# Fitting a minibinder to a TlpA family disulfide reductase

How can a small protein cover an oily patch while also satisfying the charged side chains and exposed backbone around it? That is the problem posed by this site on a TlpA family protein disulfide reductase from Actinomycetes. Every structure and change in binding described here is computed rather than measured.

Target sequence: MRLARLVVTAAAVALLAGCSSSTQADETTGGFVAGDGSITAPEVGERKPAPALEGESLDGDPIALEDFAGKTVVVNVWGSWCAECRVEAPAFAAVDAETGDDVQFLGINIRDSRAAAKAYDENFGITYPSLYDPSGKTVLGFRDSLPSMAVPTTWVIASDGTVAARMLGSVSESTLRGLIDDAKASDG

Starting binder, 66 residues: QYDDEFFEELYEEFEDVLENYEDIEFIEHQMENGVILIPVPANGDRSPEEMRERFRRFRERFRRRR

Modelled complex:
């Protein structure tokens, strides 16, 4: 009786193991979580009022968040000394240029000189105003809604004056558009 | 490693300074992809060095839980 054969264990091959050469999911452990892990967006009924933000622009003109009542407002905390702020600045300039009169961008410039802050805006083509806040205390206004002690931070304020989202760390153009679109979609 | 839970606990760690002083300054602590603002009472009740050390201990405790 011949029973040859022959079922070879194939295959040491298939396991490919590990194509793991491109698995970067855990490299964010050394810093801010990029993207989804850094976004907080409460449900519409759980949103809290934005703080009163008041002061002077980089040019010394009076400016307040209330000046933009009824708009979606994108608030961005930044400083010219901040490397990650420089990384995201092109996205802010691009999205601001795309949005209409129903969206207002507002910077909060902290721990900076007016001259350095103005040079930053010029360098990145940013034309929306910033509150000049060298002490950084304006950021604390968000403590009862979506607090932050990080730079950069972005808040999106819905047209009803409530805080719709907070992004910690730098934001991409596509994420920024998504946050704005979501806040506008909740306009009731 | 620094997510929304980290920043919520960070705010709580410094709540005594953030809520009890009218004048606060910030010192920057550079992270890999952003900056943490460490609060310091402007009136000198706490030194910048003390507040940095307090942040360092907080960060260590947070890491041990993870």
């Amino acid at each position: 009786m011949r029973l040859a054969r022959l079922v070879v264990t194939a295959a040491a091959v298939a396991l490919l193991a590990g194509c793991s050469s491109s698995t970067q999911a855990d490299e964010t452990t050394g810093g801010f979580v990029a993207g989804d892990g850094s976004i907080t967006a409460p449900e519409v009924g759980e949103r809290k009022p934005a703080p009163a933000l008041e002061g002077e622009s980089l040019d010394g003109d009076p400016i307040a968040l209330e000046d933009f009542a009824g708009k979606t407002v994108v608030v961005n905390v930044w400083g010219s000394w901040c490397a990650e702020c420089r990384v995201e600045a092109p996205a802010f300039a691009a999205v601001d240029a795309e949005t209409g009169d129903d969206v207002q961008f507002l910077g909060i410039n902290i721990r900076d000189s007016r001259a350095a802050a103005k040079a930053y805006d010029e360098n990145f083509g940013i034309t929306y105003p910033s509150l000049y806040d060298p002490s950084g205390k304006t950021v604390l206004g968000f403590r009862d809604s979506l607090p932050s002690m990080a730079v950069p931070t972005t808040w999106v304020i819905a047209s009803d004056g409530t805080v719709a989202a907070r992004m910690l760390g730098s934001v991409s153009e596509s994420t920024l558009r998504g946050l704005i679109d979501d806040a506008k979609a909740s306009d009731g | 490693q620094y997510d929304d839970e980290f920043f919520e606990e960070l705010y709580e760690e410094f709540e005594d300074v953030l809520e009890n002083y009218e004048d606060i300054e910030f010192i920057e602590h550079q992270m890999e992809n952003g900056v943490i603002l460490i609060p310091v009472p402007a009136n000198g009740d706490r030194s910048p060095e003390e507040m940095r050390e307090r942040f360092r201990r907080f960060r260590e405790r947070f890491r041990r839980r993870r």

The binder meets the target mainly through its first helix and two strands. Each trial modifies the current lead, the best design so far, and substitutions carry forward only if they improve on it.

## Trial 1: Y2→L + D4→Y + N33→V

Binder Y2 rests on target F32, D4 forms a hydrogen bond with target T40 and a salt bridge with R166, and loop residue N33 grazes target F32 and E84. What happens when all three become less polar?

Result: The calculation is essentially indifferent. The binder shifts, and Y4 trades the polar links for packing on target L146 and P147, which may offset their loss.

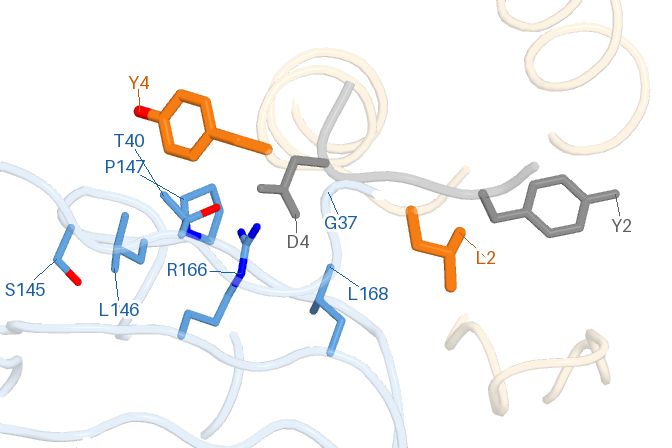
D4→Y and Y2→L near target T40, P147 and R166, with old side chains gray, new ones orange and target residues blue. Here and below, any dashes link polar atoms that lie close in one sampled model; the description keeps to bonds found in a majority of the models.

## Trial 2: N33→Q

Binder N33 only brushes target F32 and E84. Does a longer amide matter here?

Result: Predicted binding is about unchanged. Q33 merely skims target E84 and G169, suggesting a peripheral position.

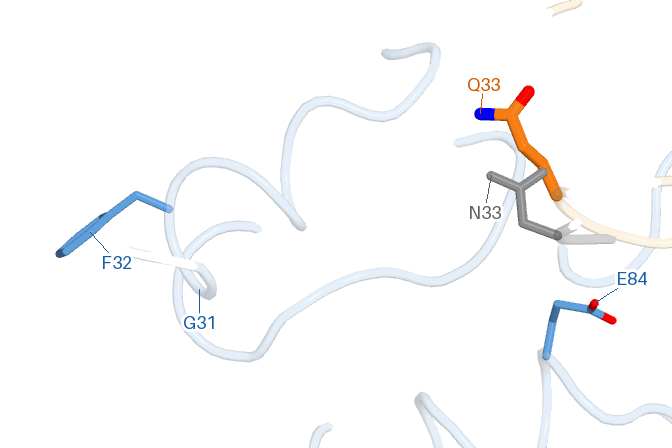
N33→Q beside target G31, F32 and E84.

## Trial 3: F14→Q + F26→T + V35→L

Binder helix residue F14 contacts target M149, and first-strand F26 covers target G136 and L140. Second-strand V35 touches target W81 and pairs its backbone with target V151. How do two polar replacements and a longer aliphatic chain fare?

Result: The calculation strongly disfavors them, and no reliable binding arrangement emerges. Lost aromatic packing is a plausible cause, though the three effects cannot be separated.

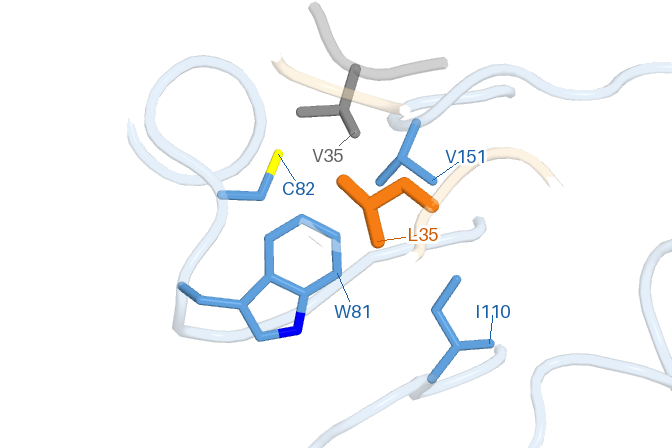
V35→L overlaid on the earlier pose, near target W81, I110 and V151.

## Trial 4: E28→D + P39→F

On the binder's strands, E28 lies against target W81 and forms a salt bridge with R111, while P39 meets target M149. What follows from shortening one and enlarging the other?

Result: This pair is disfavored. F39 reaches target L140, but the binder shifts, and D28 keeps the salt bridge without the packing on W81 and R111. Glutamate's length or proline's rigidity may matter more than the added contact.

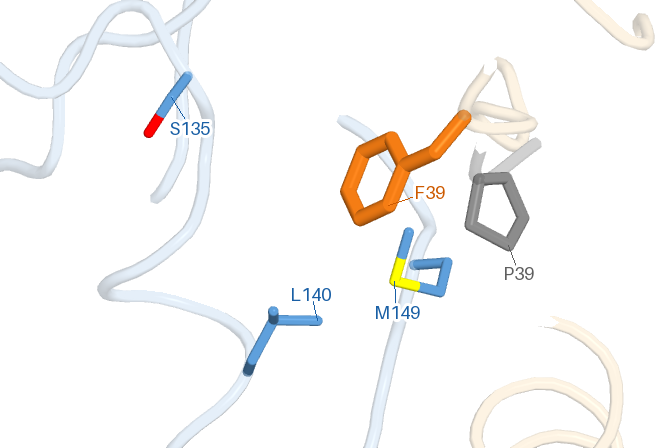
P39→F near target S135, L140 and M149.

## Trial 5: Y11→F + N33→D + L37→F

Binder helix residue Y11 touches target R143, P147 and M149, and N33 sits at the edge. Second-strand L37 nestles among target I110, M149 and V151. How does the site respond to two phenylalanines and an acid?

Result: The combination is heavily disfavored, and the binder cannot be placed with confidence. A ring at 37 may crowd the strand pairing, or the hydroxyl of Y11 may be missed.

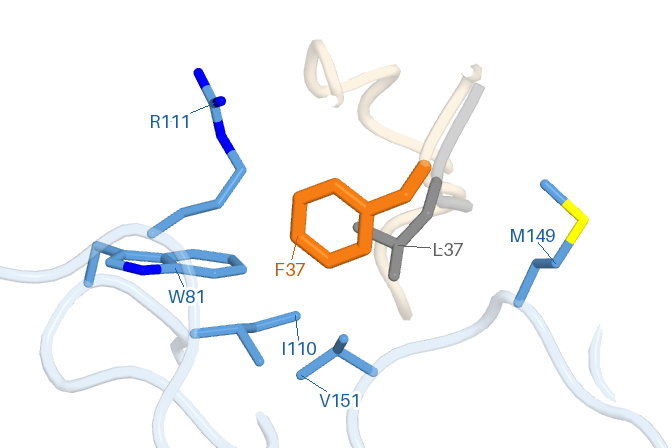
L37→F among target I110, M149 and V151.

## Trial 6: Y2→F + N33→D

Binder Y2 leans on target F32, which N33 hardly reaches. Does removing a hydroxyl and adding a charge tip the balance?

Result: Neither version is clearly favored. Both new residues contact F32, while binder D4 loses its hydrogen bond to target T40 and binder D23 its salt bridge to target K137. N33→D alone therefore seems unlikely to explain trial 5.

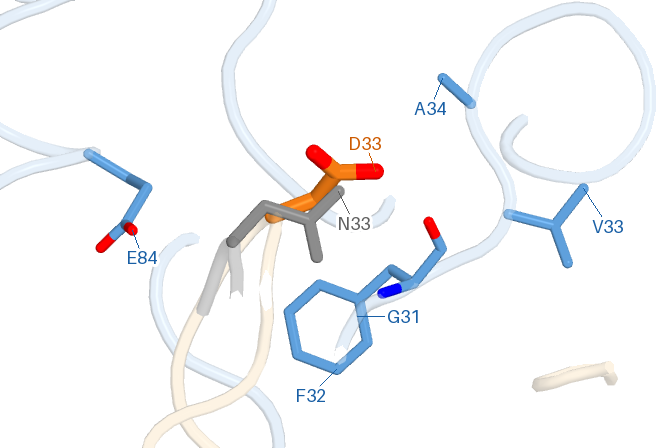
N33→D beside target F32 and E84.

## Trial 7: E28→R + V35→S

Binder E28 and V35 both touch target W81, and E28 pairs with target R111. What comes of reversing the charge and introducing a small polar residue?

Result: The calculation disfavors the change. R28 still touches W81 but loses the salt bridge, and S35 keeps only its backbone bond to target V151. Charge repulsion and reduced packing could both contribute.

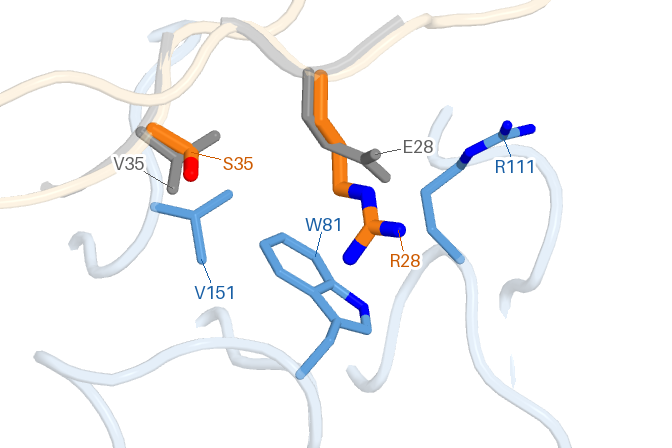
V35→S and E28→R near target W81, R111 and V151.

## Trial 8: D4→K + L10→K + I36→L

In the binder's helix, D4 pairs with target R166 and L10 contacts target M149, while strand residue I36 meets target F32. What do two lysines and a change in branching do?

Result: They are strongly disfavored, leaving no dependable model of the complex. A positive charge facing R166, or another beside nonpolar M149, could be responsible.

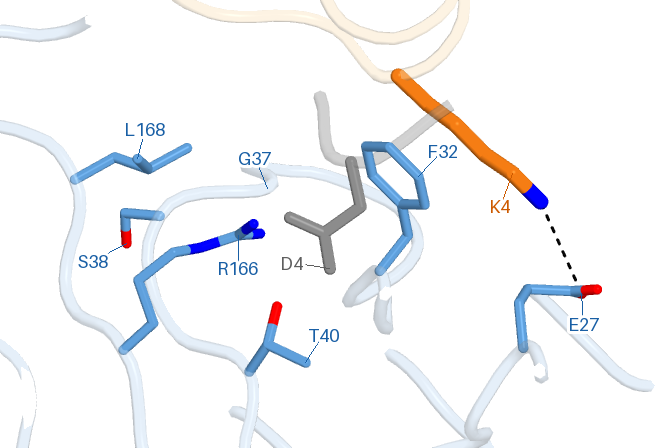
D4→K near target T40, R166 and L168.

## Trial 9: L18→I + I24→L + E32→R

Binder L18 rests on target L140. I24 skims target S135, K137 and L140, and loop residue E32 grazes target G30 and E84. Do two isomer swaps and a charge reversal register?

Result: The calculation shows no real preference. In a shifted pose, I18 retains L140 and L24 settles against K137, but binder F26 loses contact with L140. Gains and losses appear to cancel.

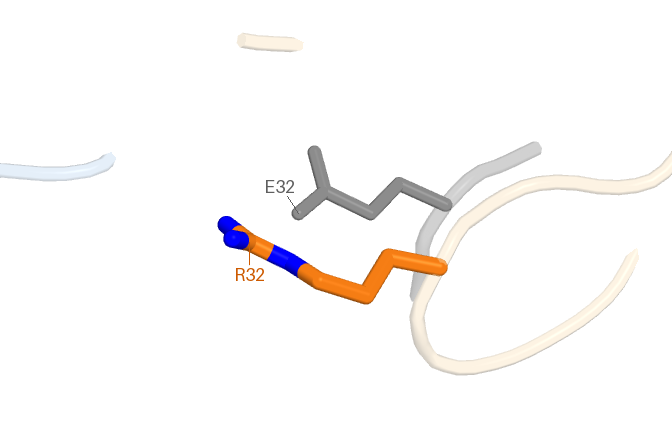
E32→R with the old binder overlaid on the new pose and no target residue close enough to draw.

## Trial 10: F14→L + I36→R + P39→A

Binder F14 and P39 both contact target M149, and I36 lies on target F32. What if the first two shrink and the third gains a charge?

Result: The variant is disfavored by a wide margin, and its placement is uncertain. Thinner cover over M149 or a charge on the nonpolar strand may be the cause.

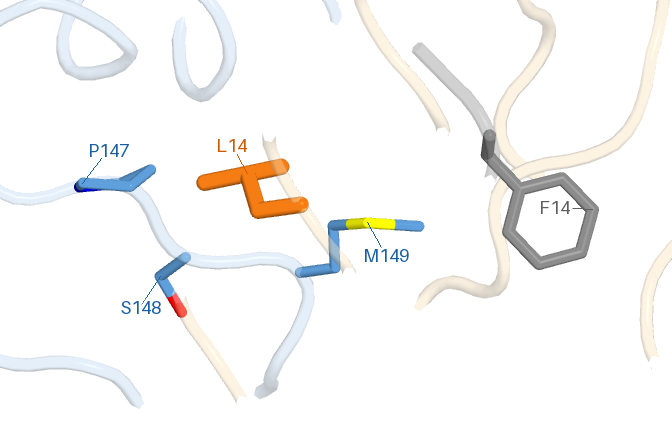
F14→L overlaid on the earlier pose, near target P147, S148 and M149.

## Trial 11: G34→I

Binder G34, in the loop before the second strand, lightly touches target F32, E84 and V151. What does a branched side chain do here?

Result: The substitution is favored by the calculation and enters the current lead. I34 fits against target A150, L168 and G169, probably burying more nonpolar surface, although binder M31 loses its packing on target F32.

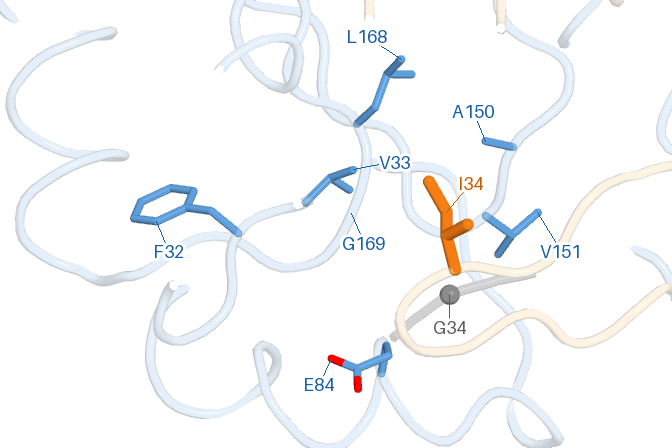
G34→I near target A150, L168 and G169.

## Trial 12: E19→L + F26→Y

Binder E19 brushes target R143. F26 covers target G136 and L140, and its backbone hydrogen-bonds to target R111. How does dropping an acid and adding a hydroxyl play out?

Result: The pair is disfavored. L19 remains marginal, while Y26 keeps the backbone bond but loses the packing. The hydroxyl may suit this spot poorly, though E19→L could contribute.

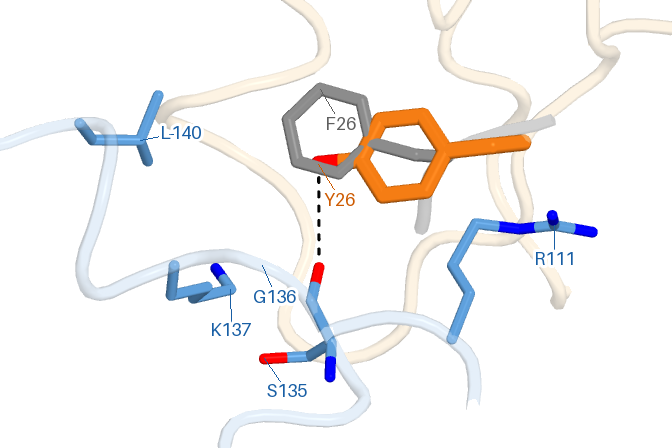
F26→Y beside target R111, G136 and L140.

## Trial 13: F26→N

Binder F26 still lies over target G136 and L140. Can a small amide take its place?

Result: Asparagine is sharply disfavored, with no trustworthy pose. Because this substitution stands alone, it suggests that position 26 needs nonpolar bulk, consistent with the threonine variant in trial 3.

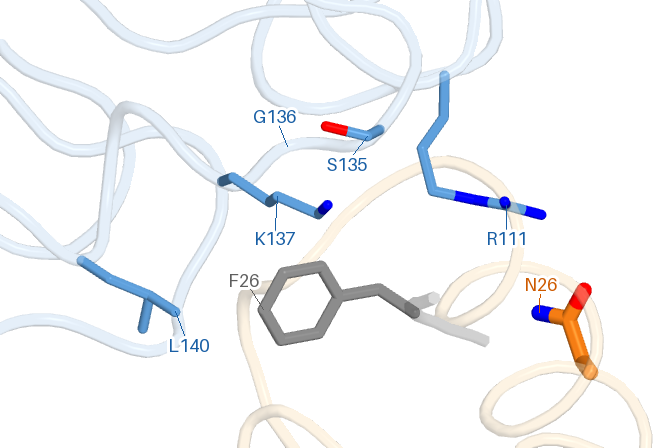
F26→N overlaid on the earlier pose, near target R111, G136 and L140.

## Trial 14: F26→M + R46→Y

Binder F26 presents a rigid ring to target G136 and L140, while loop residue R46 makes no lasting target contact. What happens with a flexible thioether at 26 and a ring at 46?

Result: The calculation favors this variant, which becomes the current lead. M26 preserves the old contacts, reaches target K137 and M149, and adds a backbone bond with target S135. Binder E25 gains a salt bridge to target R111, while D23 loses its own and I34 loosens. Methionine's flexibility may help seat the strand. Y46 stays off the target, but its contribution is not isolated.

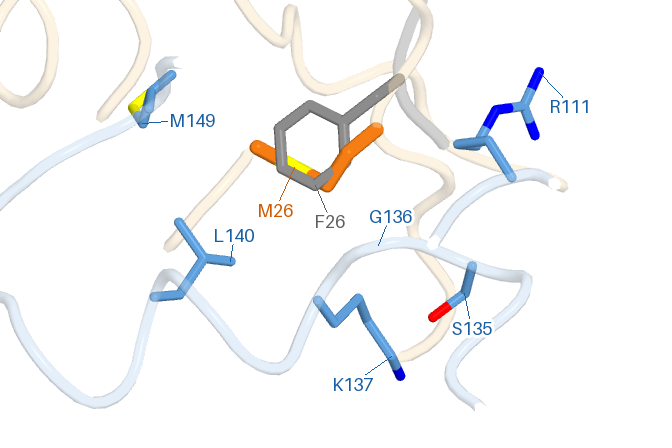
F26→M among target S135, G136, K137, L140 and M149.

## Trial 15: L10→W + M31→T + I34→G

Binder L10 contacts target M149, M31 now has no steady partner, and I34 only grazes target A150, V151 and G169. What follows from enlarging the helix residue while trimming the loop?

Result: The set is favored and carried forward. W10 spans target L140 and M149, and binder Y11 gains a hydrogen bond to the backbone of L140. Neither T31 nor G34 holds a contact, so tryptophan is the likeliest contributor, though it is not tested alone. Isoleucine at 34 may have become dispensable once its packing faded.

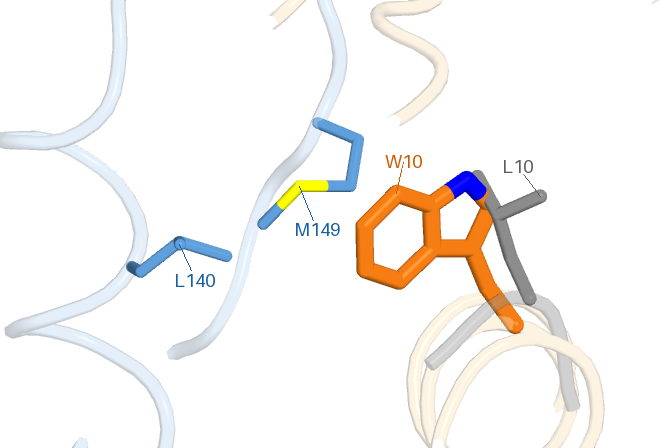
L10→W beside target L140 and M149.

## The final design: L10→W + F26→M + M31→T + R46→Y

Trial 15 yields the best design overall, strongly favored over the start and with a confidently predicted interface. Position 34 is back to glycine.

Final sequence: QYDDEFFEEWYEEFEDVLENYEDIEMIEHQTENGVILIPVPANGDYSPEEMRERFRRFRERFRRRR

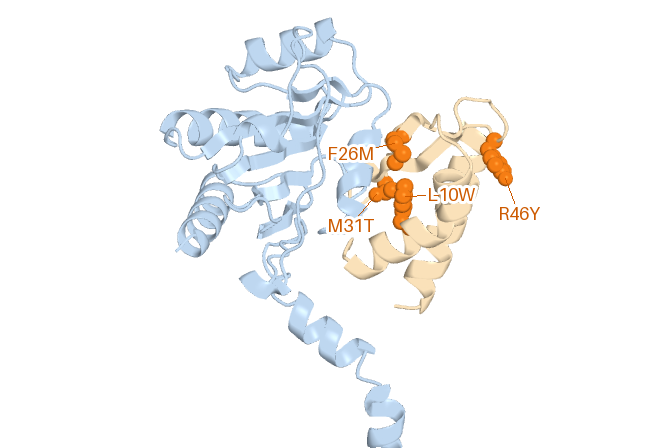
The final complex, with the target pale blue, the binder pale orange and side chains that differ from the start as orange spheres.

## What this target wants from a binder

The predictions favor nonpolar cover over target L140 and M149, supplied by binder F7, W10, Y11 and L18 on the helix and by position 26 on the first strand. There, methionine features in the best design and phenylalanine also serves, while every variant with a more polar residue is disfavored.

On the second strand, favored designs keep aliphatic V35 and L37, whose backbones pair with target V151 and M149. They also keep acidic E25 and E28 facing target R111. Binder D4 pairs with target R166, though one variant tolerates tyrosine there. Positions 2 and 33 are permissive, and the value of isoleucine at 34 seems to depend on its surroundings.

The predictions argue most directly against asparagine at 26. From combined substitutions, and so less certainly, they also discourage positive charges at binder 4, 10, 28 and 36, smaller residues at 14, and a bulky ring at 37.